The starting design is a 64-residue helical minibinder that lays its second helix along a four-helix bundle protein from Bacteroidota, with neighbouring helices and loops extending the contact. Nothing here has been measured: the structures and all effects on binding are computed.

Target sequence: MKKPSICFDKSIEFSLAIIKCTSRIAKEKHEYTMTKQLLRSGTSIGANISEGIYAQSKPDFIHKYSIALKEAKESSYWLKLLIDTNYLNKSEPENLTRLNNDLINLLSTSIRTAKENLKKSNSSTK

Starting design: MRRLRDFFPSRDEFAFFLAALKEVYPGKPEEAFRAFGFTPEDIESVDPEDRELALEAFREHFPR

In silico complex, binder last:
């Protein structure tokens, strides 16, 4: 039975929205370089969160979530480039930008908490 | 880059991508790949085992 996760649910929502957005840009604007990069990084977030949720150790959880965070930041970069080059209208992708920022914040917080708990469990003093 | 899977760092990331793509494009994935500008050569690099993995991931992550 899969464990519920707000972070994972948002990563699914983001992945589907990314696929719809990038396919429209590729079809309408014939831009394939930035859209492919965003497609890869955007969908990789959820994949790594999924693996982290089922991690057998806290270090493995931290590792997978760190990869997901890296991918979320890369997605933010490609979104910014698409906006700044006018392939995306800034108002049009507000949902994508919000989801991306939410994922970065959720992942950052989860990693920080996991690292603090790992450090506490490795310490023999209070 | 000769292979579509090489575009993704891991098999799990590729499987998740295929599952998400199928959710948005429930028809033939080859048509979806053309929309993104992947060539037939890029698509032909997909091993049958990877396609089975993607179908399994689809059922797990993107229920109908």
């Amino acid at each position: 039975m899969k464990k519920p996760s707000i972070c994972f649910d948002k990563s699914i929502e983001f992945s589907l929205a990314i696929i719809k957005c990038t396919s429209r840009i590729a079809k309408e604007k014939h831009e394939y370089t930035m859209t492919k990069q965003l497609l890869r990084s955007g969908t990789s977030i959820g994949a790594n969160i999924s693996e982290g949720i089922y991690a057998q150790s806290k270090p493995d959880f931290i590792h997978k979530y760190s990869i997901a965070l890296k991918e979320a930041k890369e997605s933010s970069y490609w979104l910014k480039l698409l906006i700044d080059t006018n392939y995306l209208n800034k108002s049009e992708p507000e949902n994508l930008t919000r989801l991306n920022n939410d994922l970065i914040n959720l992942l950052s917080t989860s990693i920080r908490t996991a690292k603090e708990n790992l450090k506490k469990s490795n310490s023999s003093t209070k | 880059m000769r292979r579509l899977r090489d575009f993704f760092p891991s098999r799990d990331e590729f499987a998740f991508f295929l599952a998400a793509l199928k959710e948005v494009y429930p028809g033939k994935p080859e048509e979806a790949f053309r929309a993104f500008g992947f060539t037939p050569e890029d698509i032909e690099s997909v091993d049958p085992e990877d396609r089975e993995l993607a179908l399994e991931a689809f059922r797990e992550h993107f229920p109908r």

On the binder's second helix, F16, F17, L21 and V24 cover a largely nonpolar target surface that includes I12, L16, I19, L39 and T43, while binder E13 hydrogen-bonds to target S44 and N48. Around them, binder F7, F8 and F38 lie against target K36 or R40, binder Y25 and F36 meet target S23, and binder H61 and F62 reach target F8 and I12, respectively.

The first design is F7Y/Y25R/A35V/F36L. Binder F7 rests on target K36 and R40, Y25 touches target I19 and hydrogen-bonds to S23, A35 grazes target A26, K27 and Y32, and F36 covers target T22, S23 and L39. Predicted binding is greatly reduced, and the binder cannot be placed reliably. Losing two rings around target S23 may be responsible, though no replacement is isolated.

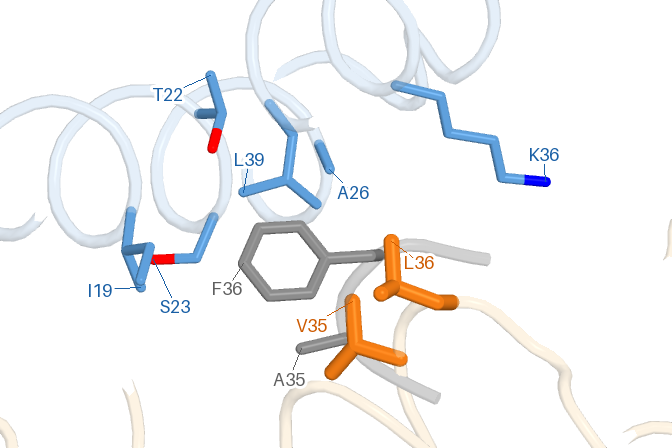
Binder F36L and A35V are overlaid on the earlier pose near target T22, S23, A26 and L39, with old side chains gray, new ones orange and target residues blue. In every panel, a dashed line is a polar contact in that particular model; the discussion ignores those that don't recur across predictions.

F7Q/D12K/F17S/F62V also builds on the starting design. Besides F7, it alters binder D12, beside the like-charged target E51; F17, on target L39 and T43; and F62, on target I12 and L16. The combination is predicted to be damaging and leaves the pose uncertain. Removing three phenylalanines probably costs more than any gain from the reversed charge.

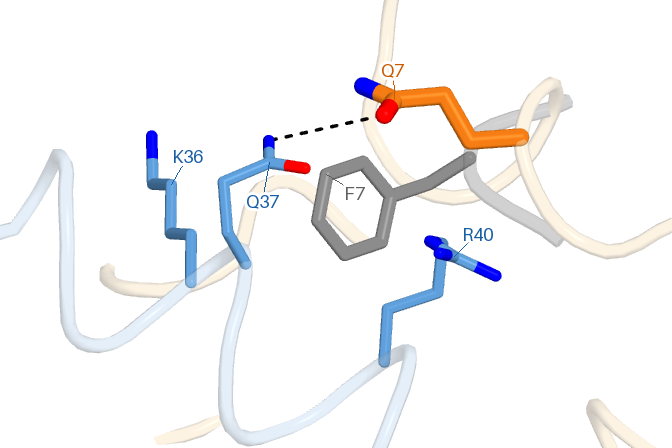
Binder F7Q is shown with target K36, Q37 and R40.

In F7D/F16E/F36L/H61N, binder F7 and F36 change along with H61, which touches target F8, and F16, which sits among target F8, I12, T43, G46 and A47. Predicted binding falls sharply, with no dependable pose. One plausible cause is the cost of burying a carboxylate in the mostly nonpolar site of binder F16.

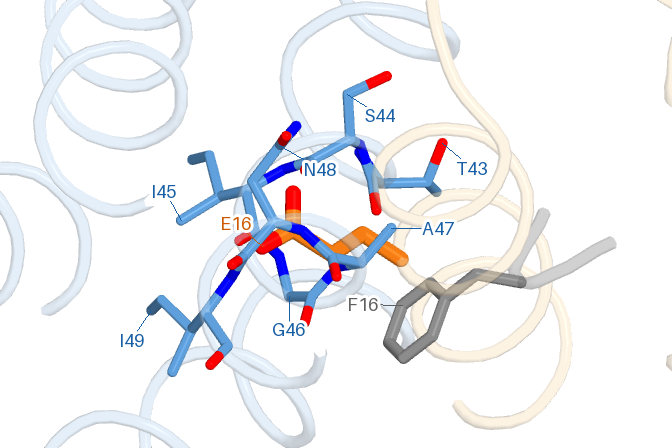
Binder F16E is overlaid on the earlier pose beside target T43, G46 and A47.

H61L replaces only the binder histidine lying against target F8. Predicted binding is greatly improved, and this design becomes the running best. Leucine touches the same target ring, so the gain probably comes from giving it a more hydrophobic partner.

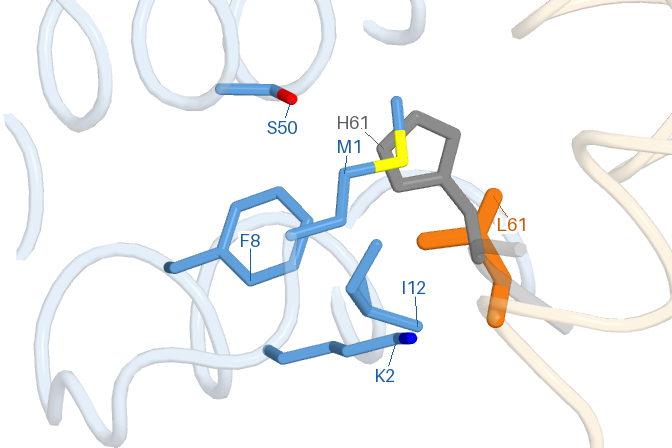
Binder H61L appears among target K2, F8, I12 and S50.

E23K/F58Y alters binder E23, which leans on target L16, and F58, which has no lasting target contact. Predicted binding is essentially unchanged, and neither replacement is kept. Lysine still meets target L16, suggesting that this contact uses the side chain's aliphatic stem and is indifferent to its charge.

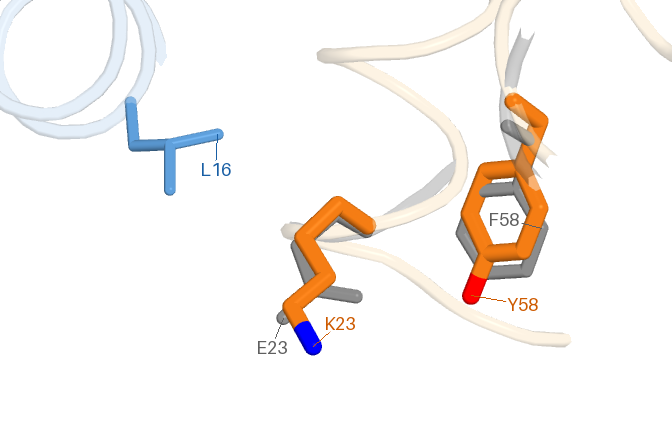
Binder E23K and F58Y are drawn with target L16.

Next comes Y25F/A35I/E44R/L61Y. In the running best, binder Y25 and A35 both touch target S23, E44 makes no regular contact, and L61 meets target F8. The set is predicted to be advantageous and is carried forward. Binder F25 stays on target I19 and S23 without the hydrogen bond, I35 reaches target K27, and Y61 keeps target F8 while hydrogen-bonding to target S50. The backbone of binder G37 gains a hydrogen bond to target K36, and binder L21 leaves target I19. The added packing and hydrogen bonds may explain the gain, but their shares cannot be separated.

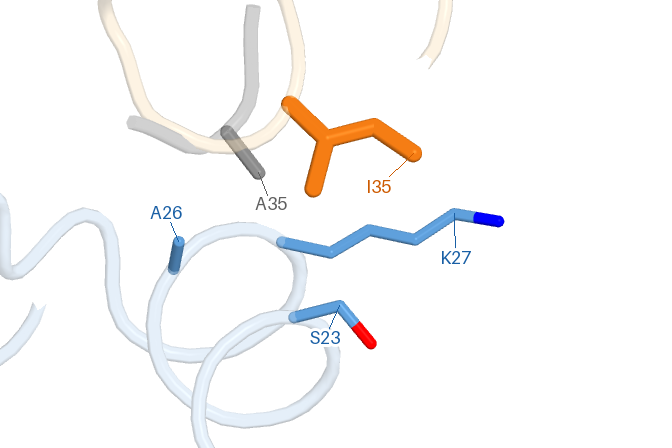
Binder A35I is shown beside target S23, A26 and K27.

E13R reverses the charge of a binder residue that hydrogen-bonds to target S44 and N48, touches A47 and lies near the target's acidic E71. The replacement is predicted to be severely damaging, and no reliable pose emerges. Despite the nearby like charge, glutamate seems to suit this site, perhaps because it accepts hydrogen bonds that the bulkier arginine cannot.

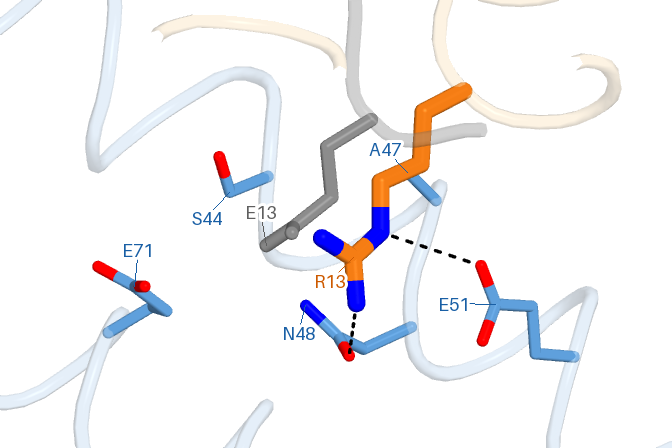
Binder E13R appears with target S44, A47, N48, E51 and E71.

K28P/F33L changes a loop residue and a third-helix residue of the binder, neither in steady contact with the target. Predicted binding is improved, and both join the running best. The new residues make no steady contact either, so the interface does not explain the result; proline might stiffen the loop, or leucine adjust the binder's own packing.

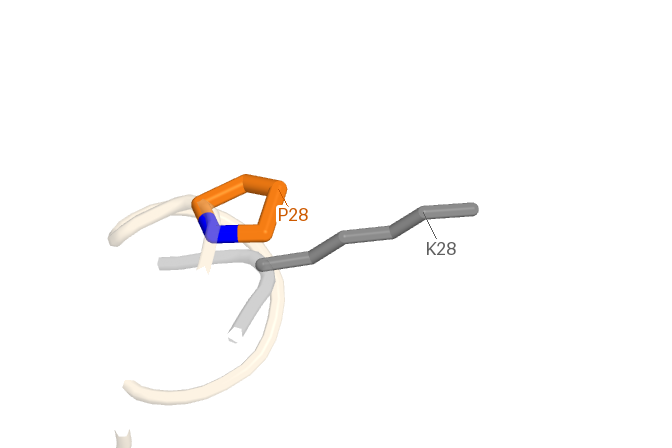
Binder K28P is shown with no target residue near enough to draw.

G37D/E60D replaces the binder glycine whose backbone bonds to target K36 and a glutamate that brushes target K2 and Y54. The pair is predicted to be tolerated but is not retained. Binder D37 preserves the backbone bond and touches target Y32, while D60 has no lasting contact, apparently a minor exchange at the rim.

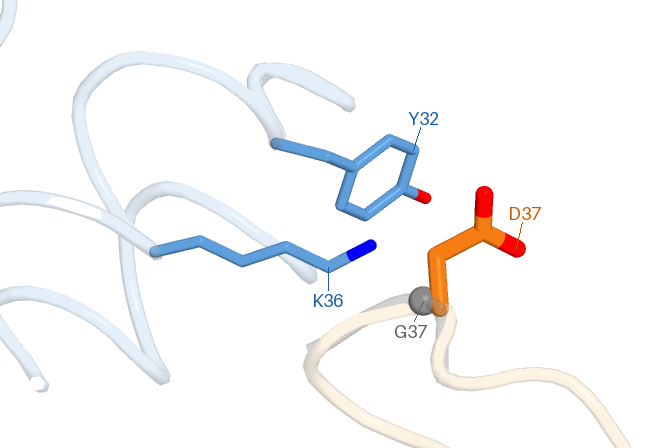
Binder G37D is drawn beside target Y32 and K36.

F7I/F16D/V24L/F36M involves four binder contacts: F7 on target K36, Q37 and R40; F16 over target G46 and its neighbours; V24 on target L16, I19 and K20; and F36 on target T22, S23 and L39. A large reduction in predicted binding follows, and the pose is unresolved. An acid at binder position 16 is again a suspect, although the other replacements may contribute.

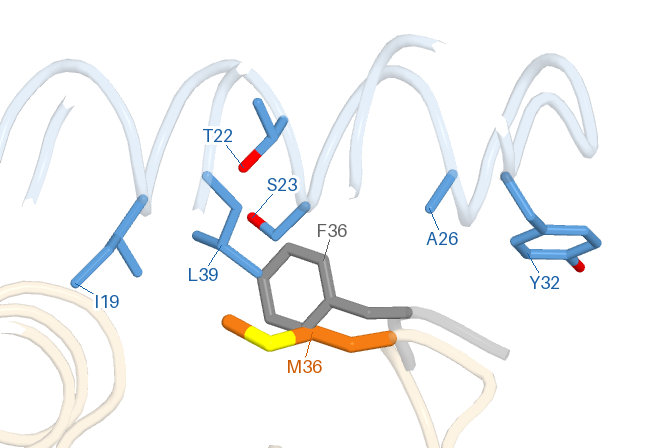
Binder F36M is overlaid on the earlier pose near target I19, T22, S23 and L39.

In P9I/F17I/F25Y/F38R, binder P9 skims target R40, S44 and E71, F17 covers target L39 and T43, F25 meets target I19 and S23, and F38 lies on target K36. These replacements are predicted to be highly damaging, leaving no trustworthy placement. Isoleucine may fill the site of binder F17 poorly, and arginine would bring a positive charge beside target K36.

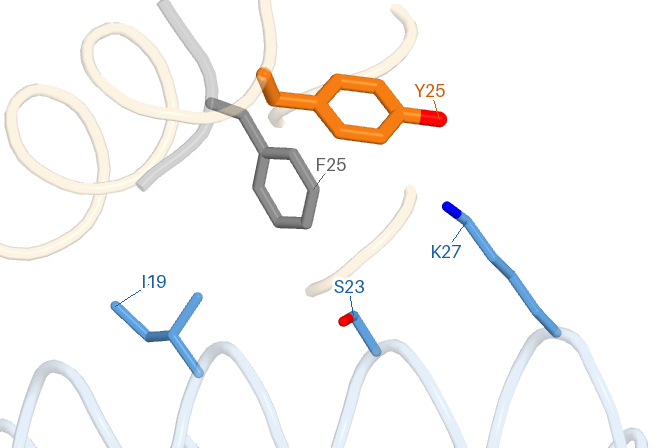
Binder F25Y is overlaid on the earlier pose beside target I19, S23 and K27.

D12G removes the binder carboxylate resting against target E51. Predicted binding stays about the same, and the running best stands. Glycine only grazes target A47 and E51, so any relief from repulsion may be small or offset by lost packing.

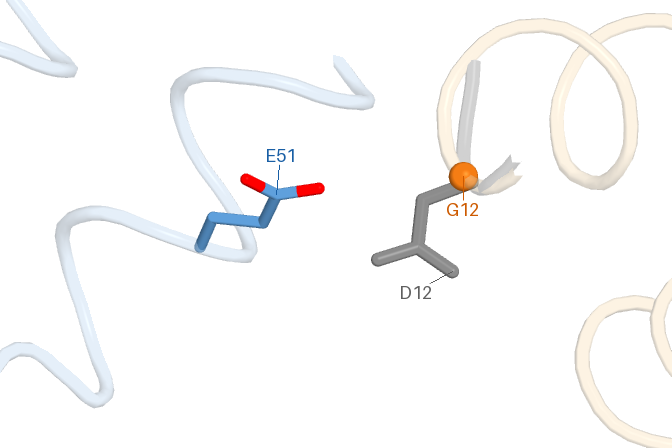
Binder D12G is shown with target E51.

I35V/G37A/Y61F/F62M alters binder I35, on target S23 and K27; G37, bonded to target K36; Y61, on target K2 and F8 and hydrogen-bonded to S50; and F62, on target I12 and L16. Predicted binding is strongly reduced, although most contacts survive. Binder V35 keeps its partners and A37 adds target Y32. Binder F61 trades target K2 for Y54 and loses the hydrogen bond, while M62 loses target L16. These losses near the binder's C-terminus are plausible causes, though neither replacement is tested alone.

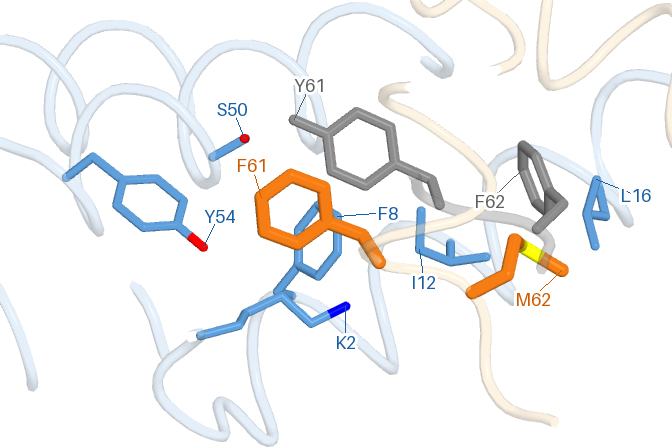
Binder Y61F and F62M appear with target F8, I12, L16, S50 and Y54.

P63L replaces a binder loop proline that has no persistent target contact. It is predicted to be tolerated, without benefit, and is not kept. Leucine likewise finds no steady partner, which probably explains the indifference.

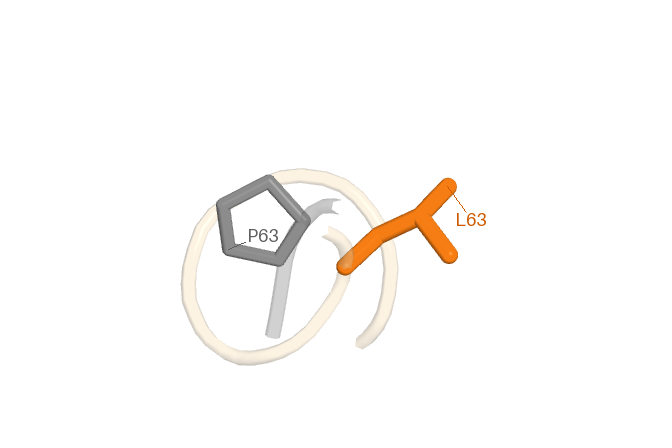
Binder P63L is drawn with no target residue in range.

P9G/D12G/F16Y/K22R changes the binder's lightly touching P9, D12 beside target E51, F16 among target F8, I12, T43, G46 and A47, and K22, which lacks a steady contact. With predicted binding improved, this becomes the running best. Binder Y16 gives up target F8, keeps the other partners and hydrogen-bonds to target S15. Binder F8 gains target L39, while binder E13 no longer rests on target S44. The new hydroxyl is an attractive explanation, since binder G9 and R22 make no lasting contact and D12G alone is neutral, but its effect is not isolated.

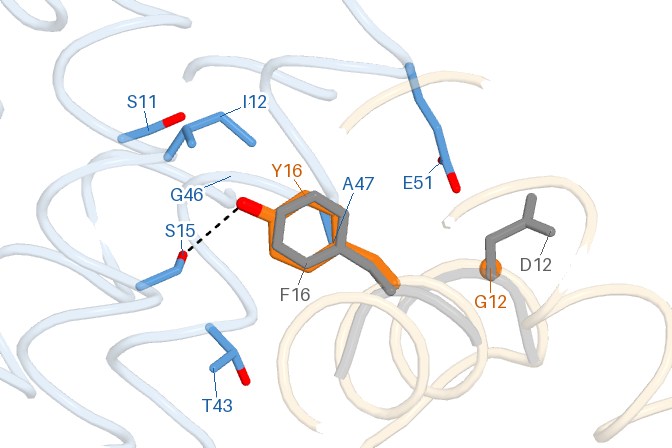
Binder F16Y and D12G are shown with target I12, S15, T43, G46, A47 and E51.

F7K/A20N/E60D/Y61Q replaces binder F7, on target K36, Q37 and R40; A20, just touching target L16 and I19; E60, brushing target K2 and Y54; and Y61, on target F8 and S50. Predicted binding is much reduced, and the binder's position becomes uncertain. Lysine would face two basic target residues, and the amides probably suit their nonpolar surroundings poorly.

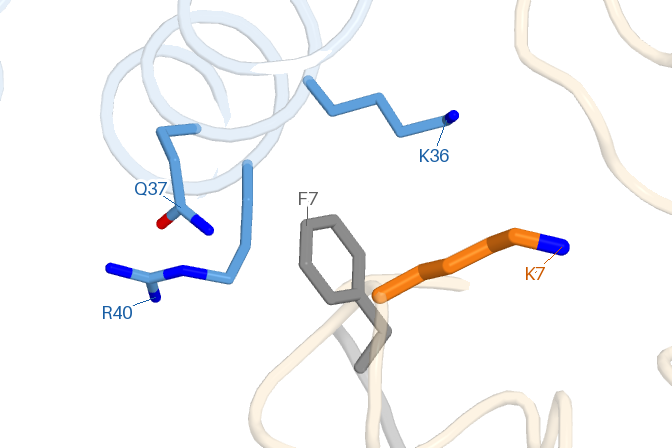
Binder F7K is overlaid on the earlier pose near target K36, Q37 and R40.

The best design overall carries P9G/D12G/F16Y/K22R/Y25F/K28P/F33L/A35I/E44R/H61Y. Its predicted binding is greatly improved over the start, and its interface is modelled with confidence.

Final design: MRRLRDFFGSRGEFAYFLAALREVFPGPPEEALRIFGFTPEDIRSVDPEDRELALEAFREYFPR

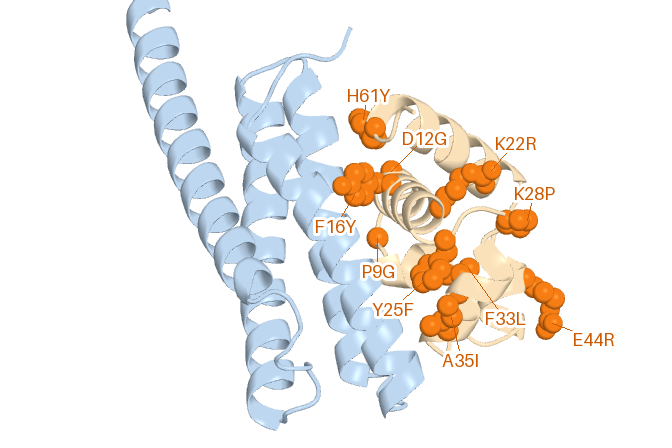
The final complex shows the target in pale blue and the binder in pale orange, with side chains that differ from the start as orange spheres.

Against this target, the predictions favor a broad aromatic and hydrophobic face with a few well-placed polar groups. At its centre, they favor glutamate at binder position 13, bonding to target N48, and a ring at binder position 16, where tyrosine can reach target S15. Binder position 61 is better served by leucine than histidine against target F8, and tyrosine there also reaches target S50. Binder phenylalanines 7, 8, 17, 25, 36, 38 and 62, with V24 and I35, complete the face, although their support comes from contacts and combined replacements. Binder positions 12, 23, 58 and 63 appear permissive. The predictions argue most directly against arginine at binder position 13 and, less cleanly, against acids at 16, positive charges facing target K36 and R40, and stripping rings from the interface.